Mutating a nanobody against a Flavobacterium GLPGLI family protein

Target, a GLPGLI family protein from Flavobacterium (possibly one domain of it): MKKIFNILIVLMLFFYEKGYSQQLVQNINEIHRLKDYEGLFVNKPLKDLLKEIKPQIKTVIGFNDYPGFFNFRFTTLEQQRLRQGSVQDRVSLYVTIKEQFNWNWEERPKGKEVIWTNEDVVKYGNLTVVKIEVVTKK

Starting nanobody binder, numbered sequentially along the chain: QVQLVESGGGLVQAGDSLRLSCAASGRKLHIDKMGWFRQAPGKERERVASIDLFTREKDYADSVKGRFTISRDNAKRTLYLQMNTLKPEDTAVYYCAASREDSWDYWGQGTQVTVSS

Folding the sequences together gives this model.
């Protein structure tokens, strides 16, 4: 029985388990894990945080405060206006950004003012995360 | 954290129009709605109109539907209330307010609107 063979099996199982650990958030009810593990995302690109979220981000607004932030939501505008969707689906994910950025409703593509697009990933995805907050809407 | 300053109040005649403005400054983190409330002497403060900052859904008190319009200028961070066809019963102090997590936590000092017959 070779010790090297047994060590390789243990290392492969270890890396298998790490590789099996995919996105941090698999379901909306796990969205709080972004806050729980905030240290994984602070001082890193916004796009790296967003890649950890399997549920589809349906709507987003940026705020030009200082520091500025984004509010990501997992329901459509129609669902929000009708107060539809389960309580756990009505979550606001706030991400505070280090850099100043510009977000203006009137400059957003018409009909996509609140849609997170590939163009938004290019424009905003490299911004630095400072803080994560999760709020459930009633 | 959010400061609200109203302007545009005054004395007008019944049937006139008036536009109120609310300048908002400071941090808007967790602010989900903005609105206008009013309070006449001896009465409870009532919501006149509100707008959700995310969905842009507008909501009006029945007494003002069709006469009042709430709007925002996102670039100027200004909330407006256009008041048309004013009546003496619209006489009140009008307050700008902001809701944090479904609670109206932030208020301006108010602007007087007086409508004479």
């Amino acid at each position: 029985m070779k010790k090297i063979f047994n060590i390789l099996i243990v290392l492969m199982l270890f890396f298998y388990e790490k590789g099996y650990s995919q996105q941090l958030v698999q379901n909306i009810n796990e969205i709080h894990r972004l806050k729980d593990y905030e240290g994984l995302f602070v001082n890193k690109p916004l796009k790296d945080l967003l890649k950890e979220i399997k549920p589809q981000i349906k709507t987003v607004i940026g705020f030009n405060d200082y520091p500025g932030f984004f509010n990501f939501r997992f329901t459509t505008l129609e669902q929000q206006r009708l107060r539809q969707g389960s309580v756990q689906d009505r979550v606001s994910l706030y991400v505070t950004i280090k850099e100043q950025f510009n977000w203006n409703w009137e400059e957003r593509p018409k009909g996509k003012e609140v849609i997170w697009t590939n163009e938004d990933v290019v424009k905003y995805g490299n911004l630095t995360v400072v803080k994560i907050e999760v709020v459930t809407k009633k | 954290q959010v400061q609200l300053v109203e302007s545009g109040g005054g004395l007008v005649q019944a049937g006139d129009s008036l536009r109120l403005s609310c300048a908002a400054s400071g941090r808007k983190l967790h602010i989900d709605k903005m609105g206008w409330f009013r309070q006449a002497p001896g009465k409870e403060r009532e919501r006149v109109a509100s707008i959700d900052l995310f969905t842009r859904e507008k909501d009006y008190a029945d007494s003002v539907k069709g006469r009042f319009t709430i709007s925002r200028d996102n670039a100027k961070r200004t909330l407006y209330l256009q008041m048309n066809t004013l009546k003496p019963e619209d006489t009140a102090v009008y307050y700008c307010a902001a809701s944090r997590e479904d609670s109206w936590d932030y208020w301006g000092q108010g602007t007087q609107v007086t409508v004479s017959s």

The structures and binding effects here are a prediction model's presumably sensible guesses, and none of them has been measured.

Trial 1. Binder F54, in CDR2, rests against target T59, V60, I61, N71, R73, L77 and Q80. What does the mutation F54A do?

Result: Predicted binding is reduced, and the model cannot place the binder with confidence. Alanine probably leaves empty the space that the ring fills. The starting design remains the parent sequence, which changes only when a mutation improves on it.

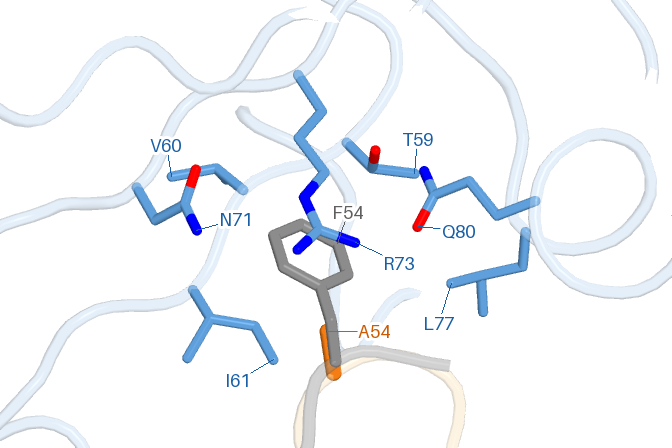
F54A laid onto the parent's pose, with the old side chain gray, the new one orange, and target T59, V60, I61, N71, R73, L77 and Q80 blue. The close-ups each come from a single predicted structure, whose polar contacts are dashed; the description keeps to bonds found in a majority of the models.

Trial 2. Binder T55, also in CDR2, touches target L77, Q80 and R81, and its backbone hydrogen-bonds to R81. How does T55Y fare?

Result: It reduces predicted binding, and no reliable pose emerges. Tyrosine may be too bulky for this spot.

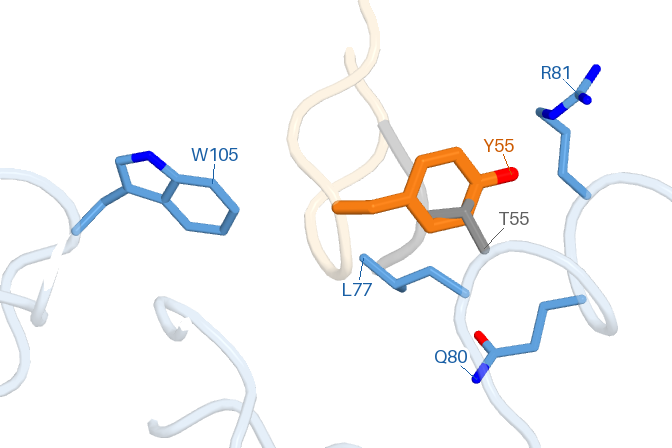
T55Y with target L77, Q80, R81 and W105.

Trial 3. In CDR1, binder K33 lies near another positive charge, target R83. What follows from K33A?

Result: Predicted binding is essentially unchanged, so K33 stays. A33 makes no lasting contact, while binder R77 gains packing against target D65. Any repulsion between the two charges seems to cost little.

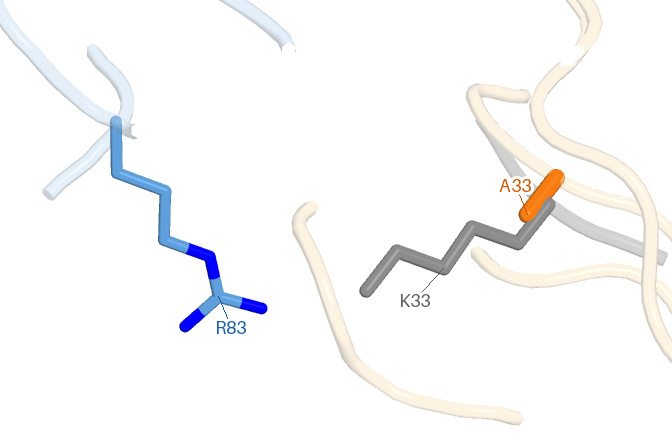
K33A with target R83.

Trial 4. Binder D32, in CDR1, forms a salt bridge with target K137. What happens with D32Y?

Result: The mutation reduces predicted binding and leaves the binder's placement uncertain. The lost negative charge, the added bulk or both could be responsible.

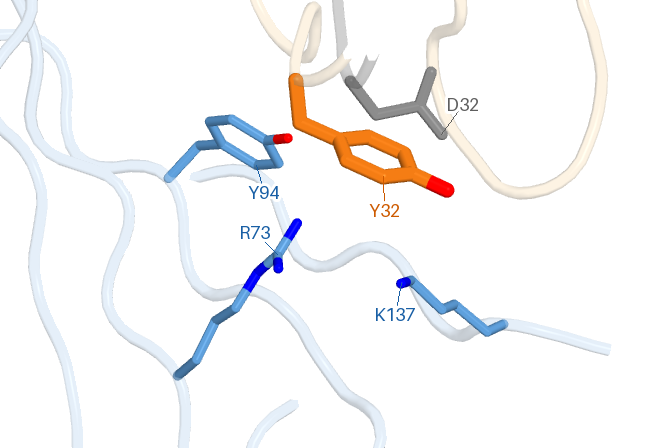
D32Y with target R73, Y94 and K137.

Trial 5. Binder T55 sits against target L77, Q80 and R81. What is the effect of T55Q, which brings a longer polar side chain?

Result: Predicted binding is reduced, with no dependable pose to inspect. Polarity alone is apparently not enough, and threonine's compact shape may matter.

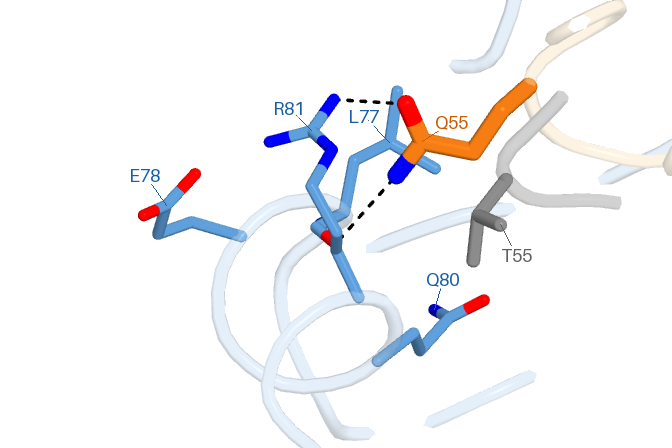
T55Q with target L77, E78, Q80 and R81.

Trial 6. Binder L29, in CDR1, lies against the rings of target F69 and Y94. What does L29I do?

Result: Predicted binding is improved, and L29I enters the parent sequence. I29 keeps both ring contacts and also reaches target E133. Binder R27 gains a hydrogen bond to target T96, while binder H30 stops packing against target Y94. Branching closer to the backbone may fit this patch better and adjust the loop around it.

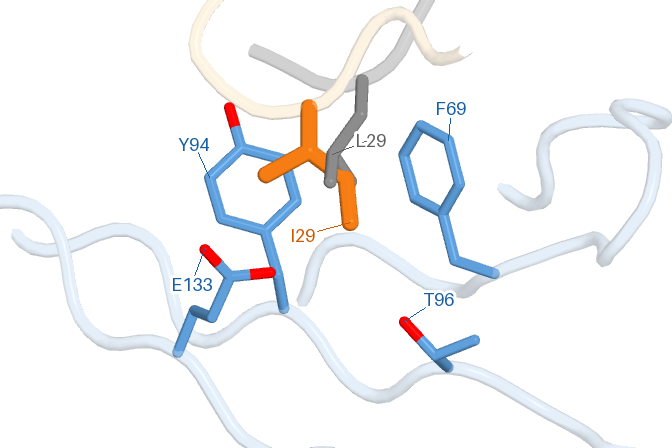
L29I with target F69, Y94, T96 and E133.

Trial 7. In this parent, binder T55 touches target Q80 and R81 and retains its backbone hydrogen bond to R81. How does T55L compare?

Result: Leucine reduces predicted binding. It contacts target L77, Q80 and R81, but the backbone bond disappears, as do the hydrogen bonds from binder R27 and K28 to target T96 and D65. A new salt bridge from binder E57 to target R81 does not compensate. The larger side chain probably shifts the binder's seating.

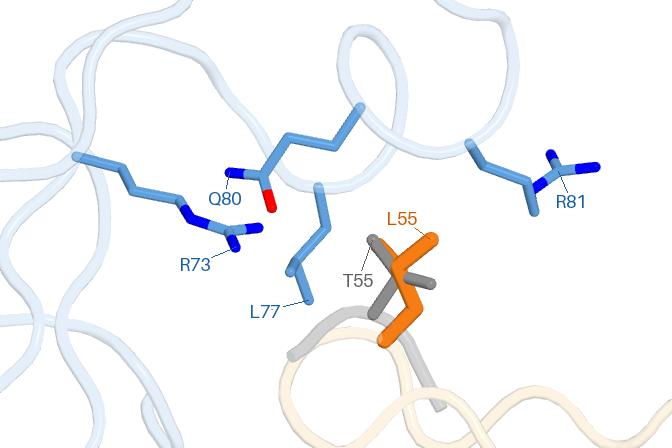
T55L with target R73, L77, Q80 and R81.

Trial 8. Binder E57, in CDR2, only grazes target R81. What happens when E57R reverses its charge?

Result: Predicted binding is reduced. R57 has equally little contact with target R81, and binder K28 loses its backbone hydrogen bond to target D65. Repulsion between the arginines is plausible, since charges interact without close packing.

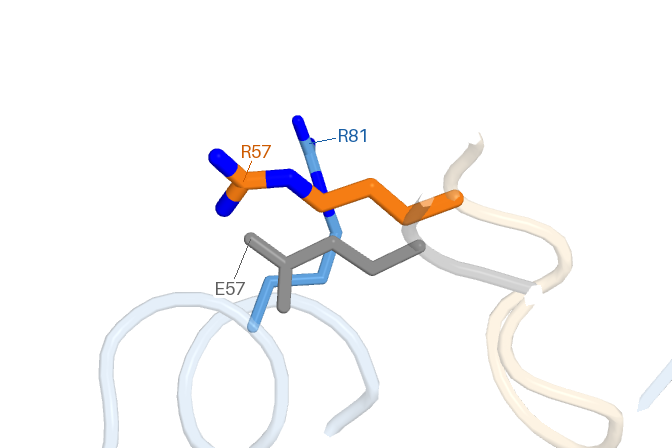
E57R with target R81.

Trial 9. Binder F54 still spans the target patch that includes I61, R73 and L77. What does F54A do with I29 present?

Result: Predicted binding is again reduced. The binder adopts a different pose, with A54 against target I61 and F63. This suggests that the ring helps fix the orientation of the whole nanobody.

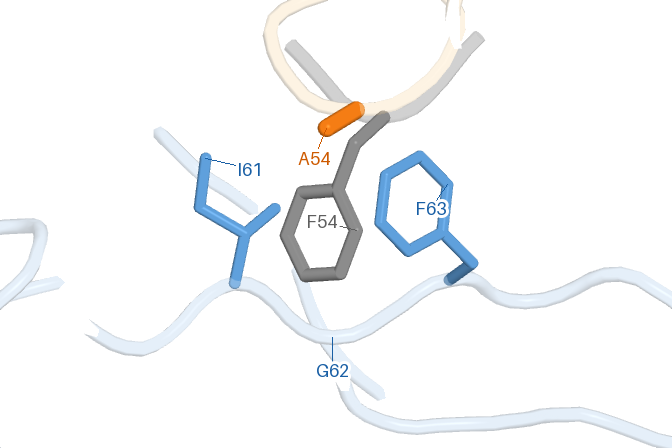
F54A with target I61, G62 and F63, the parent binder laid onto the new pose.

Trial 10. In CDR3, binder E101 makes only glancing contact with target V135. What comes of E101N?

Result: This mutation improves predicted binding and joins L29I in the parent sequence. N101 brushes target V135, T136 and K137. Farther off, binder R27 gains a hydrogen bond to the backbone of target P67, and binder H30 packs against target Y94 again. The faint contacts of N101 itself do not explain the gain.

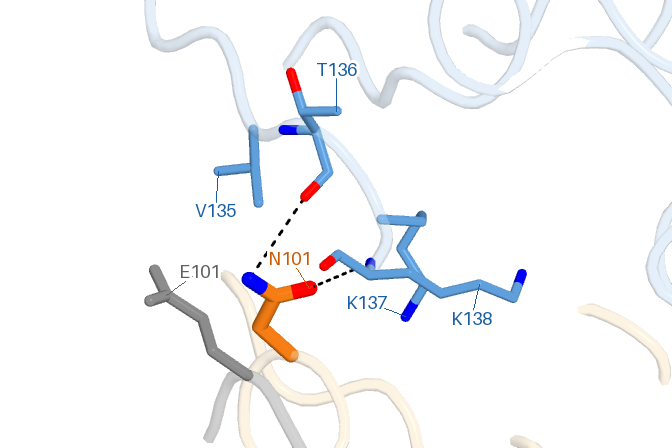
E101N with target V135, T136, K137 and K138.

Trial 11. Binder T55 now contacts target L77, Q80 and R81, its backbone still bonded to R81. How does T55L fare alongside N101?

Result: Predicted binding is greatly reduced. L55 touches the same residues without the backbone bond. Binder R27 and K28 lose hydrogen bonds to target P67 and D65, and binder I29 leaves target Y94. New salt bridges from binder D32, E57 and R100 to target R73, R81 and E133, respectively, do not offset this. Like tyrosine and glutamine, leucine may simply be too large here.

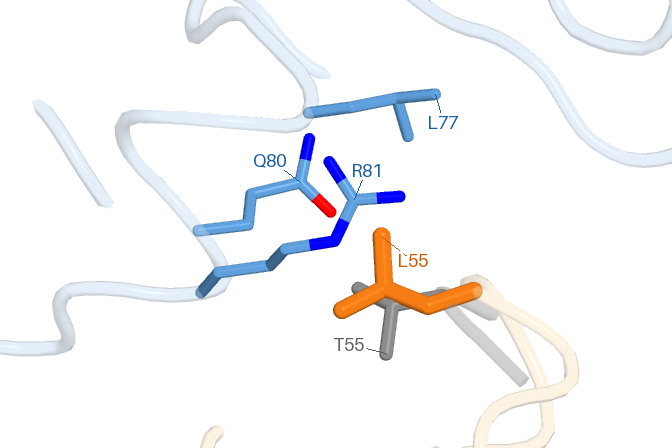
T55L with target L77, Q80 and R81.

Trial 12. Binder H30, in CDR1, lies against target Y94, E133 and V135 and hydrogen-bonds to E133. What happens when H30G removes its side chain?

Result: Predicted binding is improved, and the parent sequence now carries L29I, H30G and E101N. The G30 backbone hydrogen-bonds to target Y94. Binder R27 gives up its bond to target P67 but packs against T96 and forms a salt bridge with E133, despite nearing positive K131. Binder R77 loses its salt bridge to target D65, and binder T55 its contact with target Q80. Glycine may let the loop settle closer while freeing target E133 to pair with R27.

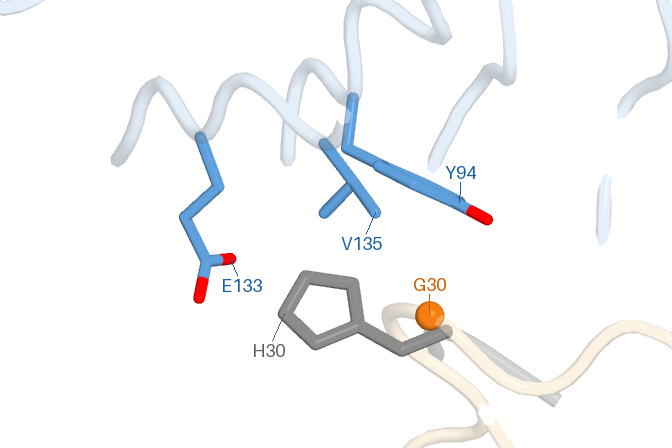
H30G with target Y94, E133 and V135.

Trial 13. Binder I29 contacts target F69, Y94 and E133. With glycine next door, what does the reversal I29L do?

Result: Restoring leucine reduces predicted binding. L29 touches the same residues, but binder G30 loses its bond to target Y94, and binder R27 no longer packs against target P67 and T96. Salt bridges return from binder R77 and D102 to target D65 and K137 without making up the difference. Isoleucine's advantage seems to lie in how it shapes the loop.

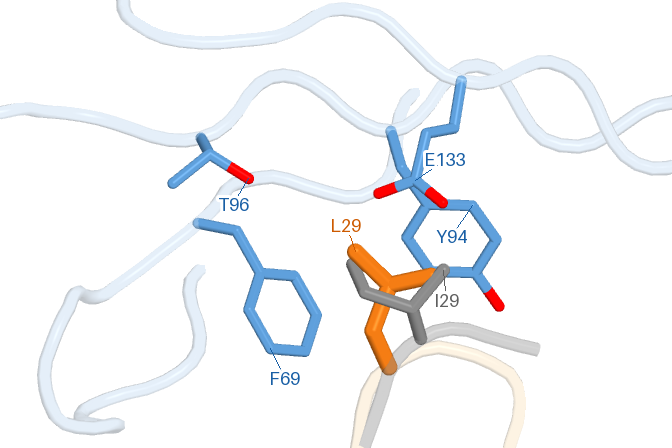
I29L with target F69, Y94, T96 and E133.

Trial 14. By now binder D32 has only marginal contact with target K137. What is the effect of D32A?

Result: Predicted binding is reduced. A32 has no consistent partner, and binder R27 loses its packing against target P67 and T96 and its hydrogen bond to T96. Since both a small and a large neutral replacement fall short, aspartate's charge may help even without a close salt bridge.

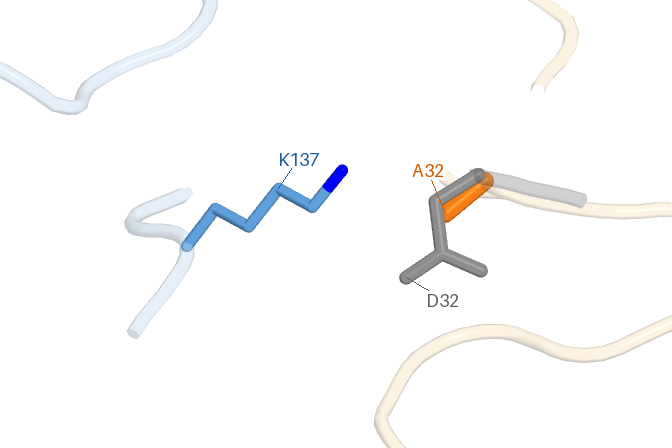
D32A with target K137.

Trial 15. Binder R56, in CDR2, leans on target W105. How does R56D fare?

Result: A large reduction in predicted binding follows. D56 holds no stable contact, binder R27 loses its packing against target P67 and T96, and binder K28 loses its backbone bond to target D65. Aspartate is probably too short to cover the tryptophan ring, and it lacks the positive charge that aromatic faces attract.

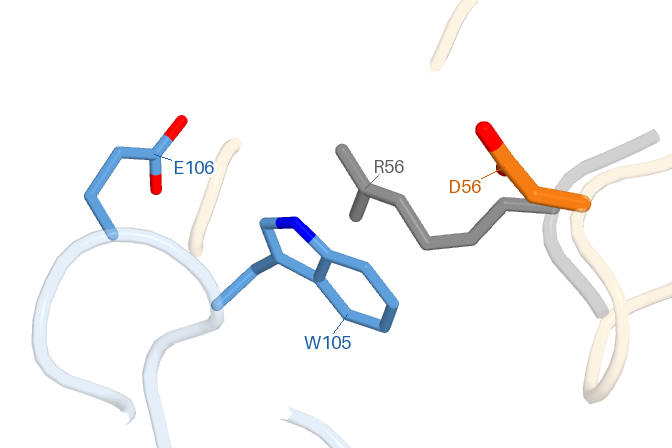
R56D with target W105 and E106.

Trial 16. Binder L53, in CDR2, sits against target F63. What does L53A do?

Result: Predicted binding is sharply reduced. A53 scarcely reaches target F63, and binder R27 loses its hold on target P67 and T96. Leucine's hydrophobic contact likely helps seat CDR1 as well as its own loop.

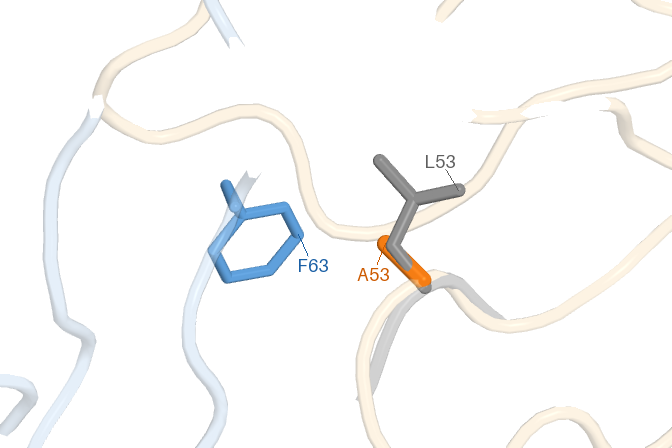
L53A with target F63.

Trial 17. Binder R56 contacts target W105 in the parent sequence. What happens when R56W puts an aromatic side chain there?

Result: Tryptophan greatly reduces predicted binding. W56 still meets target W105, and binder D102 gains a salt bridge to target K137, but binder R27 and K28 lose the same contacts as with R56D. Touching the ring is apparently insufficient, and arginine's charge or flexible reach may be what counts.

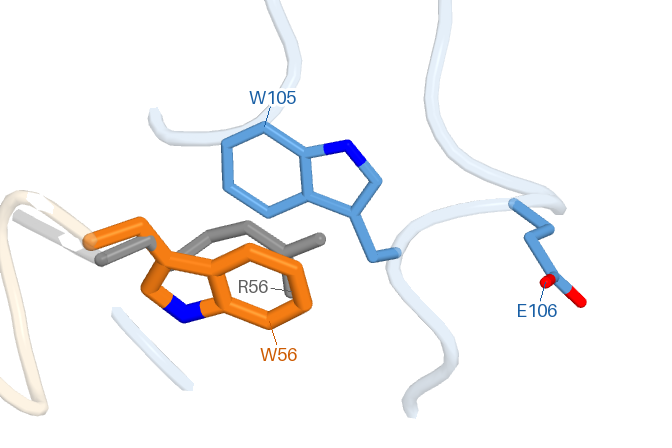
R56W with target W105 and E106.

The best design is the parent sequence from trial 12, carrying L29I, H30G and E101N. Its predicted binding is greatly improved over the start, and its interface is modelled with confidence.

Final sequence: QVQLVESGGGLVQAGDSLRLSCAASGRKIGIDKMGWFRQAPGKERERVASIDLFTREKDYADSVKGRFTISRDNAKRTLYLQMNTLKPEDTAVYYCAASRNDSWDYWGQGTQVTVSS

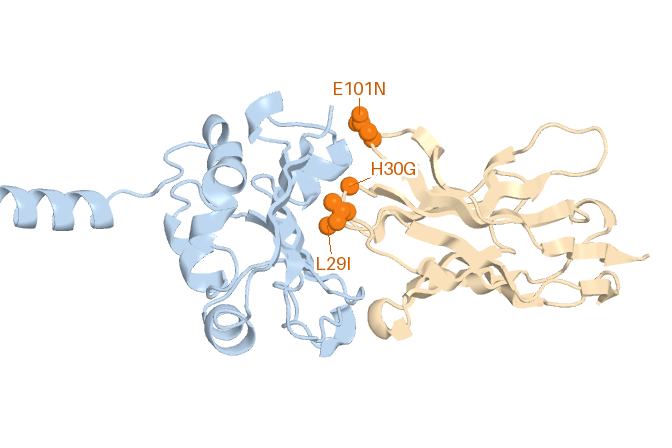
The final complex, with the target pale blue, the binder pale orange and the side chains that differ from the start as orange spheres.

Against this target, the predictions favor an interface carried mainly by CDR1 and CDR2. In CDR2 they favor a sizeable hydrophobic side chain, L53, against target F63, and the aromatic F54 across the target patch around I61, R73 and L77. Compact T55 keeps a backbone bond to target R81, and long, positive R56 lies on target W105.

In CDR1 they favor beta-branched I29 against target F69 and Y94, followed by G30, whose backbone bonds to that tyrosine. In this arrangement binder R27 reaches target P67, T96 and E133, and binder K28 pairs with target D65. The binder's framework residues N74 and R77 add hydrogen bonds to the target backbone around N64, although no trial mutates R27, K28, N74 or R77. At the edges, the predictions prefer acidic binder D32 and E57 near target K137 and R81, and neutral asparagine over glutamate at binder position 101, while position 33 accepts lysine or alanine.

The changes to avoid in the binder, as far as these predictions go, are shrinking L53 or F54, enlarging T55, returning to leucine at 29, replacing R56 with aspartate or tryptophan, removing the charge of D32 and reversing that of E57. Extra salt bridges do not make up for disturbing the modelled fit of the two loops.